Walking a nanobody across a secreted peptide from Copidosoma floridanum, one design at a time

The target is probable salivary secreted peptide isoform X1 from Copidosoma floridanum, possibly a single domain of it, and the binder is a nanobody; residues are numbered sequentially along each chain.

Target sequence: MYGWMKTLVQLSALLVAVDCGRMRTSFEVGHRHPAENLVEHAEEKGRGSPDYSLSFSRTYVGDNYQVITMVAVKDVIASGGGAYAAIVAGGPGQTYVTLTYTVLRHADFHYEVKVYGKPPAFHKIP

Starting nanobody sequence, the first incumbent: QVQLVESGGGLVQAGGSLRLSCAASGSTSSINAAGWYRQAPGKERELVAAIAFAGGITYYADSVKGRFTISRDNAKNTVYLQMNSLKPEDTAVYYCAAYDPLRDETYWGQGTQVTVSS

Both the structures and the effects described here were computed from models of the interface; none was measured in an experiment.

1. The first design carried two substitutions in CDR3, Y99F/T106S. In the incumbent, the binder's Y99 packed against the target's F122 and H123, and its side chain hydrogen-bonded to the backbone of K124. T106 packed against the target's A35 and F122. With Y99F/T106S, the binder was predicted to hold the target far less firmly, so the incumbent stayed. The model gave no reliable placement for either new side chain, so new contacts cannot be read. Phenylalanine keeps the aromatic ring but lacks the hydroxyl, so a lost hydrogen bond may have contributed, though T106S changed at the same time.

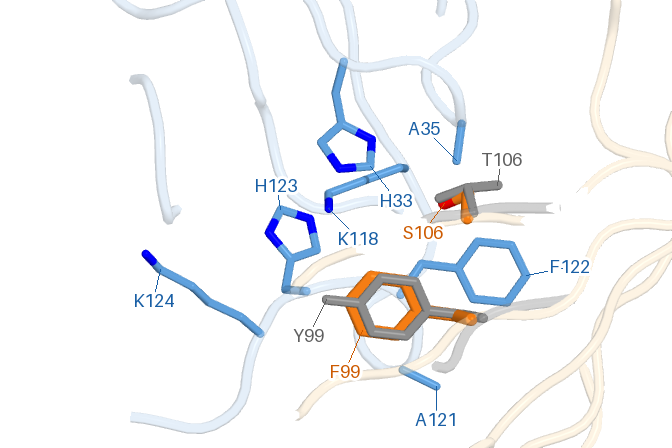
Close-up of Y99F/T106S, with the old side chains in gray, the new ones in orange and the target's H33, A35, K118, A121, F122, H123 and K124 in blue. Dashes in these pictures mark polar contacts in a single prediction; the text goes by what most predictions agree on, which may be fewer bonds.

2. The next design changed only position 99, with Y99W. The tyrosine being replaced was the same one that packed on the target's F122 and H123 and hydrogen-bonded to the backbone of K124. The Y99W variant's engagement with the target likely faded, and by a large margin in the prediction; the incumbent was kept. Again the model could not settle the new side chain. Tryptophan is aromatic but bulkier, and it has no hydroxyl, so it probably could not stand in for tyrosine here.

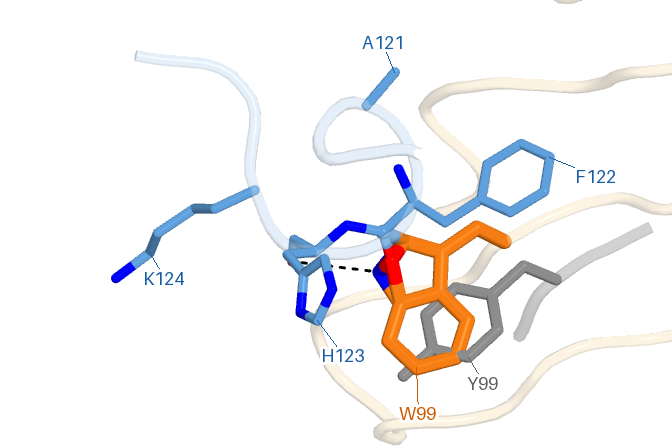
Close-up of Y99W, with the target's A121, F122, H123 and K124.

3. This design paired Y59V in CDR2 with D104E in CDR3. The binder's Y59 made a hydrogen bond to the target's D63 and packed on Y65, while D104 packed on K124. Versus the running best, Y59V/D104E was predicted to bind much worse, and it was not carried forward. Neither new residue had a dependable position. Valine is small and has neither ring nor hydroxyl, so it may have left Y65 and D63 poorly served. D104E kept the negative charge, but its own effect cannot be separated out.

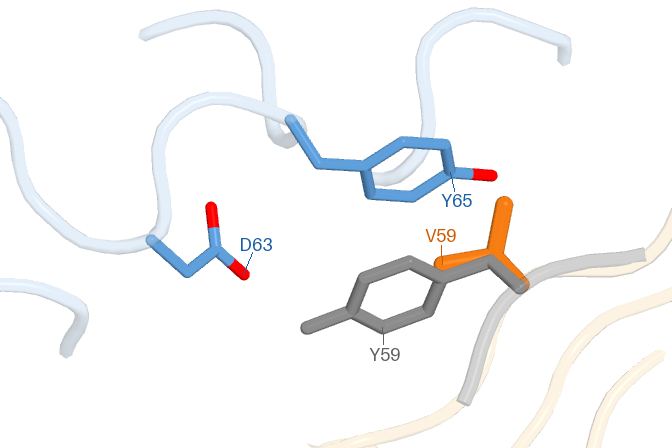
Close-up of Y59V, the variant laid onto the earlier design's pose, with the target's D63 and Y65.

4. The same two positions were changed again, this time as Y59W/D104Q. The starting contacts were unchanged: Y59 with the target's D63 and Y65, and D104 with K124. With Y59W/D104Q, the binder was expected to bind far less tightly, and the incumbent remained in place. The modelled placement was too uncertain to show what either new side chain did. Tryptophan keeps an aromatic ring at 59, and glutamine removes the charge at 104, but the contacts do not say which change mattered.

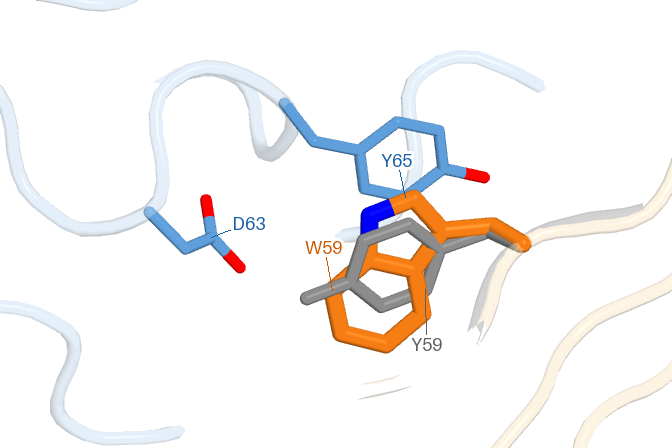
Close-up of Y59W, the variant laid onto the earlier design's pose, with the target's D63 and Y65.

5. Two CDR3 substitutions came together here, P101D/T106V. The binder's P101 had shared a backbone-to-backbone hydrogen bond with the target's I125 and packed on that residue. T106 had packed on A35 and F122. I'd call P101D/T106V a predicted winner for binding the target, and it became the new incumbent. D101 gave up the I125 contacts and made only a slight contact with H123, whereas V106 packed on P34 as well as A35 and F122. Valine replaces threonine's hydroxyl with a nonpolar methyl, which plausibly suits those neighbors, but the pair was never split, so neither substitution can claim the gain.

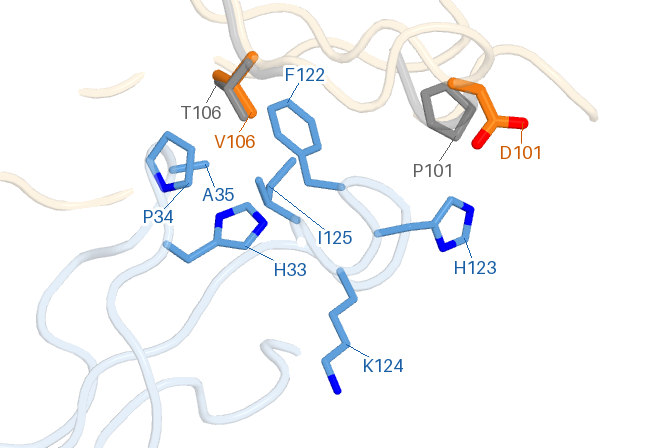
Close-up of P101D/T106V, with the target's H33, P34, A35, F122, H123, K124 and I125.

6. Working from the new incumbent, this design combined A34V in CDR1 with V106W in CDR3. The binder's A34 made only a marginal contact with the target's F122, while V106 packed on P34, A35 and F122. With A34V/V106W, the binder was predicted to hold the target much less firmly, so P101D/T106V stayed on as the incumbent. No trustworthy pose emerged for either residue. Tryptophan is far larger than valine and may have been too big for the space at 106, though A34V also added bulk and could share the blame.

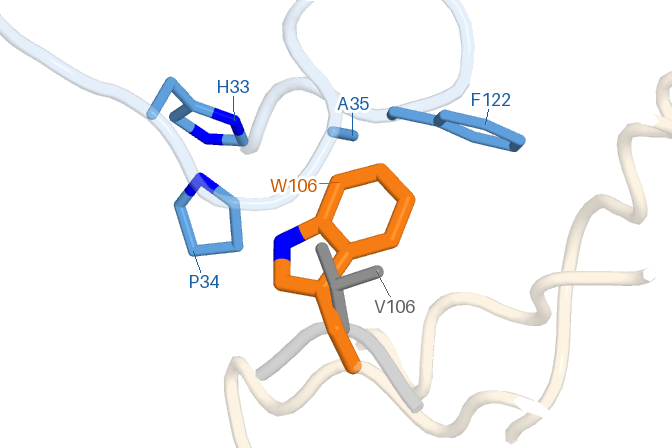
Close-up of V106W, with the target's H33, P34, A35 and F122.

7. A single CDR1 substitution followed, A33I. The binder's A33 packed its small side chain against the target's F122. The A33I variant's engagement with the target likely faded, with a large predicted loss, and the incumbent was retained. The model offered no firm position for the isoleucine. Since both residues are nonpolar, the likelier problem is size: the longer, branched side chain may have crowded the contact with F122.

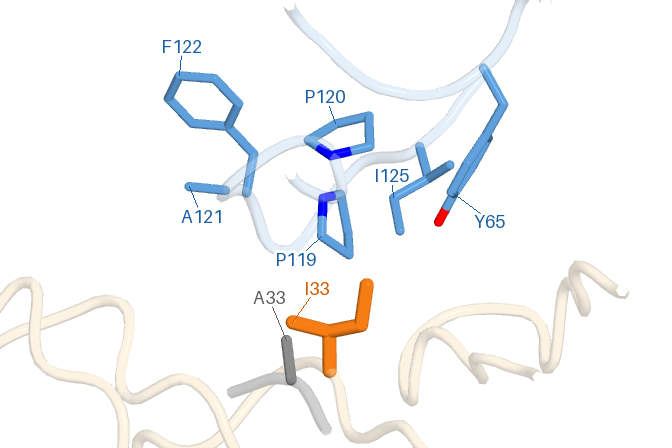
Close-up of A33I, with the target's Y65, P119, P120, A121, F122 and I125.

8. N32E, also in CDR1, swapped a neutral polar residue for a negatively charged one. The binder's N32 sat near the edge of the contact, with only a faint touch on the target's A121. Versus the running best, N32E was predicted to bind about equally well, and the incumbent was not replaced. E32 had no lasting contact with the target, while R45, in the binder's framework, picked up a backbone-to-backbone hydrogen bond with the target's L38. With so little contact at 32 before or after, a small effect is what one would expect.

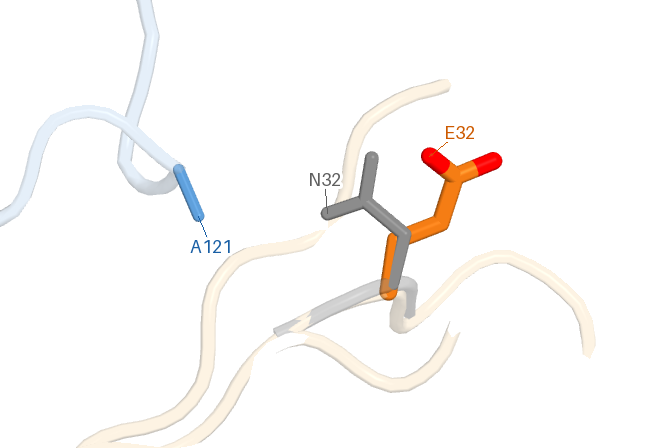
Close-up of N32E, with the target's A121.

9. The next design made the substitution A98Y in CDR3. The binder's A98 was in slight contact with the target's F122. With A98Y, the binder was expected to bind less tightly, a plain rather than a drastic loss, and the incumbent held its place. The new tyrosine found no stable contact with the target, even though its ring could in principle have stacked with F122. Its bulk probably fitted poorly at a position where a small alanine had been.

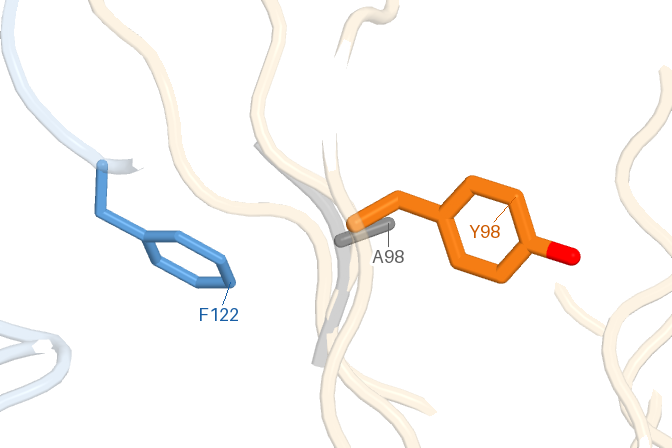
Close-up of A98Y, with the target's F122.

10. T28I changed a CDR1 residue from polar to nonpolar. The binder's T28 had no lasting contact with the target. I'd call T28I neutral for binding the target, as far as the prediction goes, and the incumbent went forward unchanged. I28 made no lasting contact either. A residue that does not reach the target has little direct means of altering the interface, which probably explains the result.

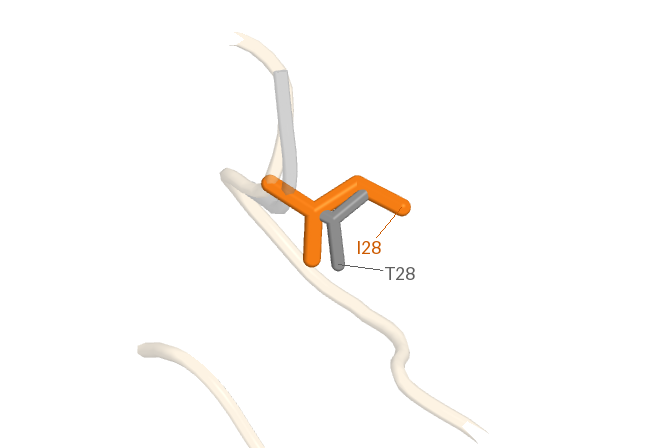
Close-up of T28I, where no target residue is close enough to be drawn.

11. This design joined CDR2 and CDR3 with Y59L/Y99W. In the incumbent, the binder's Y59 hydrogen-bonded to the target's D63 and packed on D63 and Y65, and Y99 packed on F122 and H123. With Y59L/Y99W, the binder was predicted to hold the target far less firmly, and the incumbent was kept. Neither replacement could be placed with confidence. Y99W had already been predicted to be very costly on its own, in the starting design, so it may account for much of the loss; whether Y59L added to it is unknown.

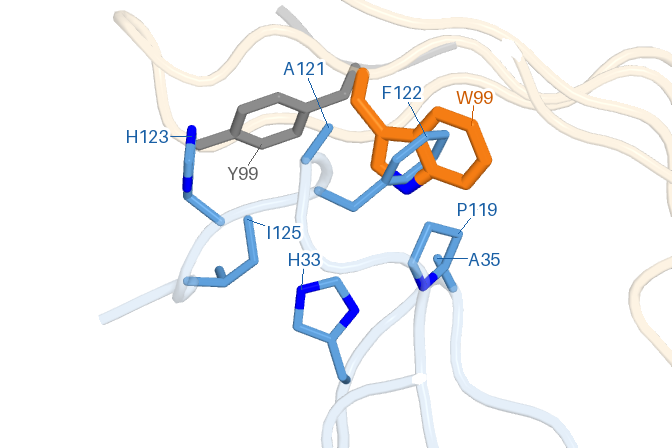
Close-up of Y99W, the variant laid onto the earlier design's pose, with the target's H33, A35, P119, A121, F122, H123 and I125.

12. Two CDR3 positions changed in Y99N/V106Y. The binder's Y99 packed on the target's F122 and H123, and V106 on P34, A35 and F122. The Y99N/V106Y variant's engagement with the target likely faded, again by a wide predicted margin, and the incumbent did not change. The new side chains had no dependable pose. Asparagine is polar but has no ring to set against F122, while tyrosine brings much more bulk to 106; either change, or both, could be responsible.

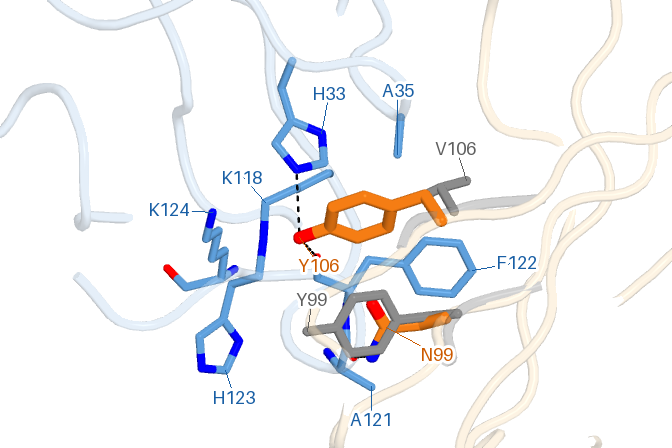
Close-up of Y99N/V106Y, with the target's H33, A35, K118, A121, F122, H123 and K124.

13. Y99L tested position 99 alone once more. The tyrosine it replaced packed on the target's F122 and H123. Versus the running best, Y99L was predicted to bind much worse, so the incumbent stayed. The leucine's placement was unresolved. Leucine is nonpolar but has neither an aromatic ring nor a hydroxyl, which suggests that greasiness alone is not enough beside F122 and H123.

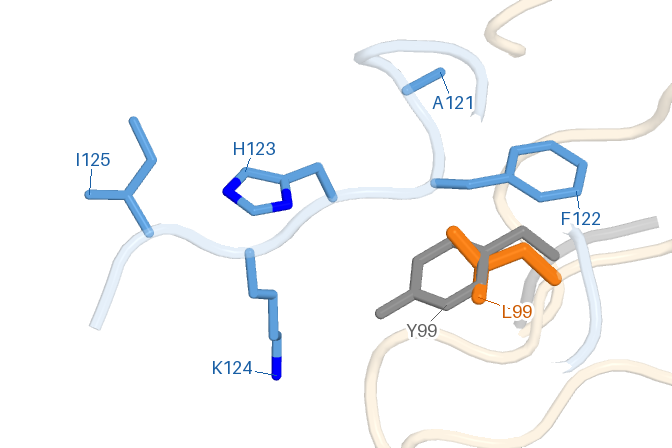
Close-up of Y99L, with the target's A121, F122, H123, K124 and I125.

14. D104S replaced a charged CDR3 residue with a small, neutral, polar one. The binder's D104 packed on the target's K124 and I125. With D104S, the binder was expected to bind about as tightly as before, and the incumbent was left as it was. S104 packed on P126 instead, and the binder's D101 gained a hydrogen bond to the target's H123. The negative charge beside K124 therefore seems dispensable, perhaps because the new contacts made up for the old.

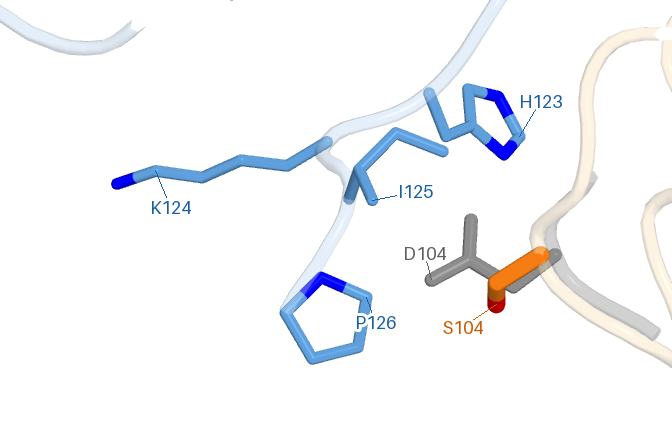
Close-up of D104S, with the target's H123, K124, I125 and P126.

15. G35K in CDR1 was combined with D104N in CDR3. The binder's G35 lay just within reach of the target's F122, and D104 packed on K124 and I125. I'd call G35K/D104N a clear predicted loser for binding the target, and the incumbent was retained. The model left both new residues without a reliable position. Lysine puts a long, charged side chain where glycine had none, close to a nonpolar aromatic residue, so it is a reasonable suspect, but D104N was not tested separately.

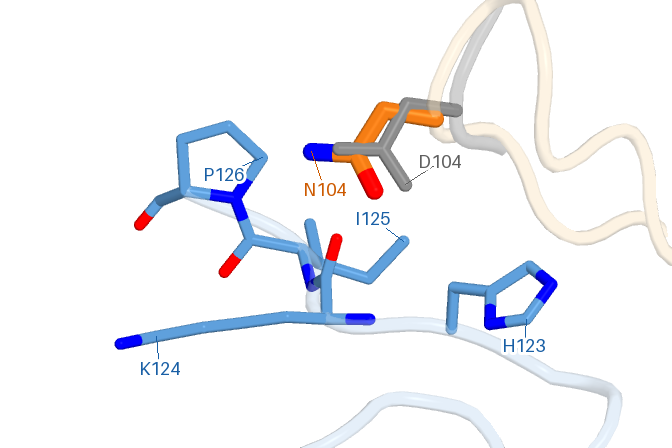
Close-up of D104N, the variant laid onto the earlier design's pose, with the target's H123, K124, I125 and P126.

16. A97F/V106Y placed two aromatic residues in CDR3. The binder's A97 packed on the target's F122, and V106 packed on P34, A35 and F122. With A97F/V106Y, the binder was predicted to hold the target far less firmly, and the incumbent carried on. Neither aromatic side chain had a settled pose. Both substitutions add considerable bulk around F122, so crowding is a likely cause, without showing which of the two was worse.

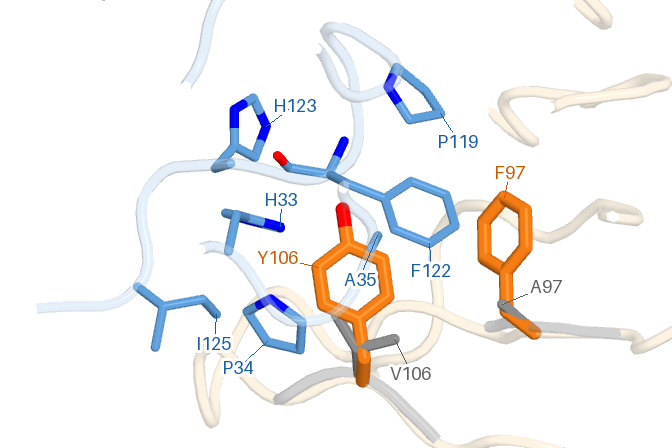
Close-up of A97F/V106Y, the variant laid onto the earlier design's pose, with the target's H33, P34, A35, P119, F122, H123 and I125.

17. Y59W was made by itself in CDR2. The binder's Y59 hydrogen-bonded to the target's D63 and packed on D63 and Y65. The Y59W variant's engagement with the target likely intensified, a plain predicted gain, and the design became the new incumbent. W59 still packed on D63 and Y65 but no longer made the hydrogen bond to D63, and R45 lost its hydrogen bond to the backbone of P34. The larger aromatic surface against Y65 may have outweighed those losses. The earlier failure of Y59W came alongside D104Q and in a different CDR3 background, so it does not contradict this result.

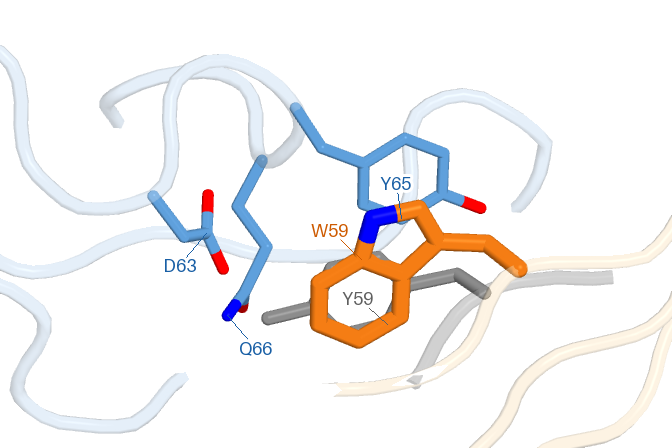
Close-up of Y59W, with the target's D63, Y65 and Q66.

18. N32E returned with a CDR2 partner as N32E/G56D, on the incumbent that now held W59. The binder's N32 grazed the target's A121, and G56 had no lasting contact. Versus the running best, N32E/G56D was predicted to bind about equally well, so the incumbent was not replaced. E32 lightly touched A121 and H123, and D56 still did not engage the target. Two added negative charges at the margin of the contact apparently mattered little.

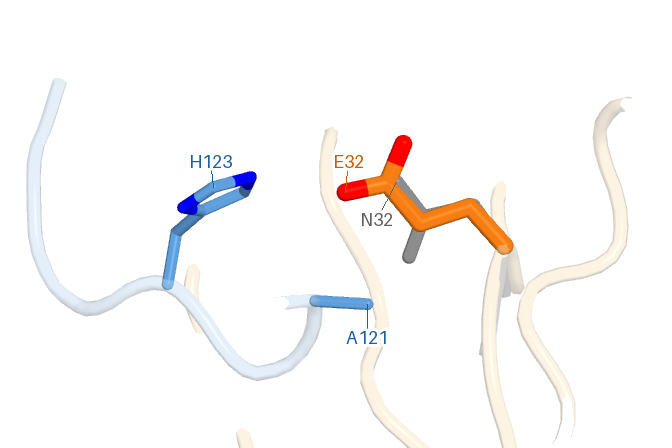
Close-up of N32E, with the target's A121 and H123.

The best design overall was therefore the incumbent carrying P101D/T106V/Y59W. It was predicted to bind far better than the starting nanobody, with moderate confidence in its modelled interface.

Final nanobody sequence: QVQLVESGGGLVQAGGSLRLSCAASGSTSSINAAGWYRQAPGKERELVAAIAFAGGITWYADSVKGRFTISRDNAKNTVYLQMNSLKPEDTAVYYCAAYDDLRDEVYWGQGTQVTVSS

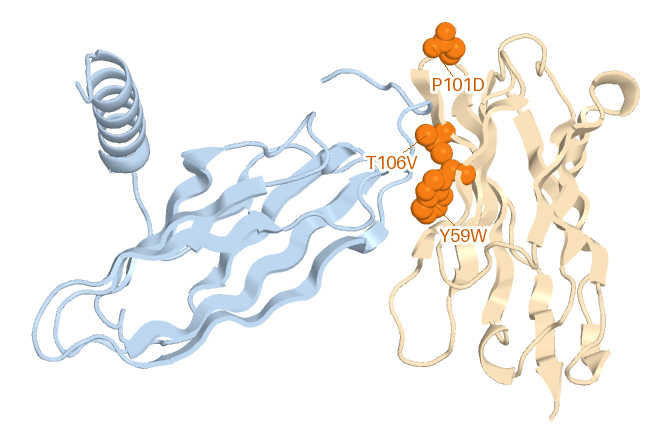
The whole final complex, with the target in pale blue, the binder in pale orange and the side chains that differ from the start shown as orange spheres.

What does this target want from a binder? The predictions favor a tyrosine at 99, packed on the target's F122 and H123 and hydrogen-bonded to the backbone of K124. Tryptophan and leucine each failed there alone, and phenylalanine and asparagine failed in company, so an aromatic ring or a nonpolar side chain by itself does not appear to be enough.

At 59, they favor a broad aromatic residue against D63 and Y65. Tryptophan surpassed tyrosine when tested alone; valine and leucine appeared only in failed pairs, so the case against them is weaker. At 106, a compact nonpolar valine fits P34, A35 and F122, though its gain came with P101D. Tryptophan and tyrosine at 106 are best avoided, with the caution that each was always paired with another change. Aspartate at 101 hydrogen-bonds to H123 in the final model, but its separate value is unknown.

Around F122, small residues are favored: alanine at 33 and 98 outperformed the larger side chains tried alone, and alanine at 97 and glycine at 35 look worth keeping, on less certain evidence. Positions 28 and 32 tolerated change and offer little obvious leverage. Position 104 accepted serine, while glutamate, glutamine and asparagine were seen only in failed pairs.

The framework also carries much of the interface. In the final model, the side chains of Y37, R45 and W108 hydrogen-bond to the target's backbone at A35, E36 and P34 respectively, L47 makes a backbone hydrogen bond to N37, and E44 packs on L38. None of these was varied, so keeping them is the cautious choice rather than a tested lesson.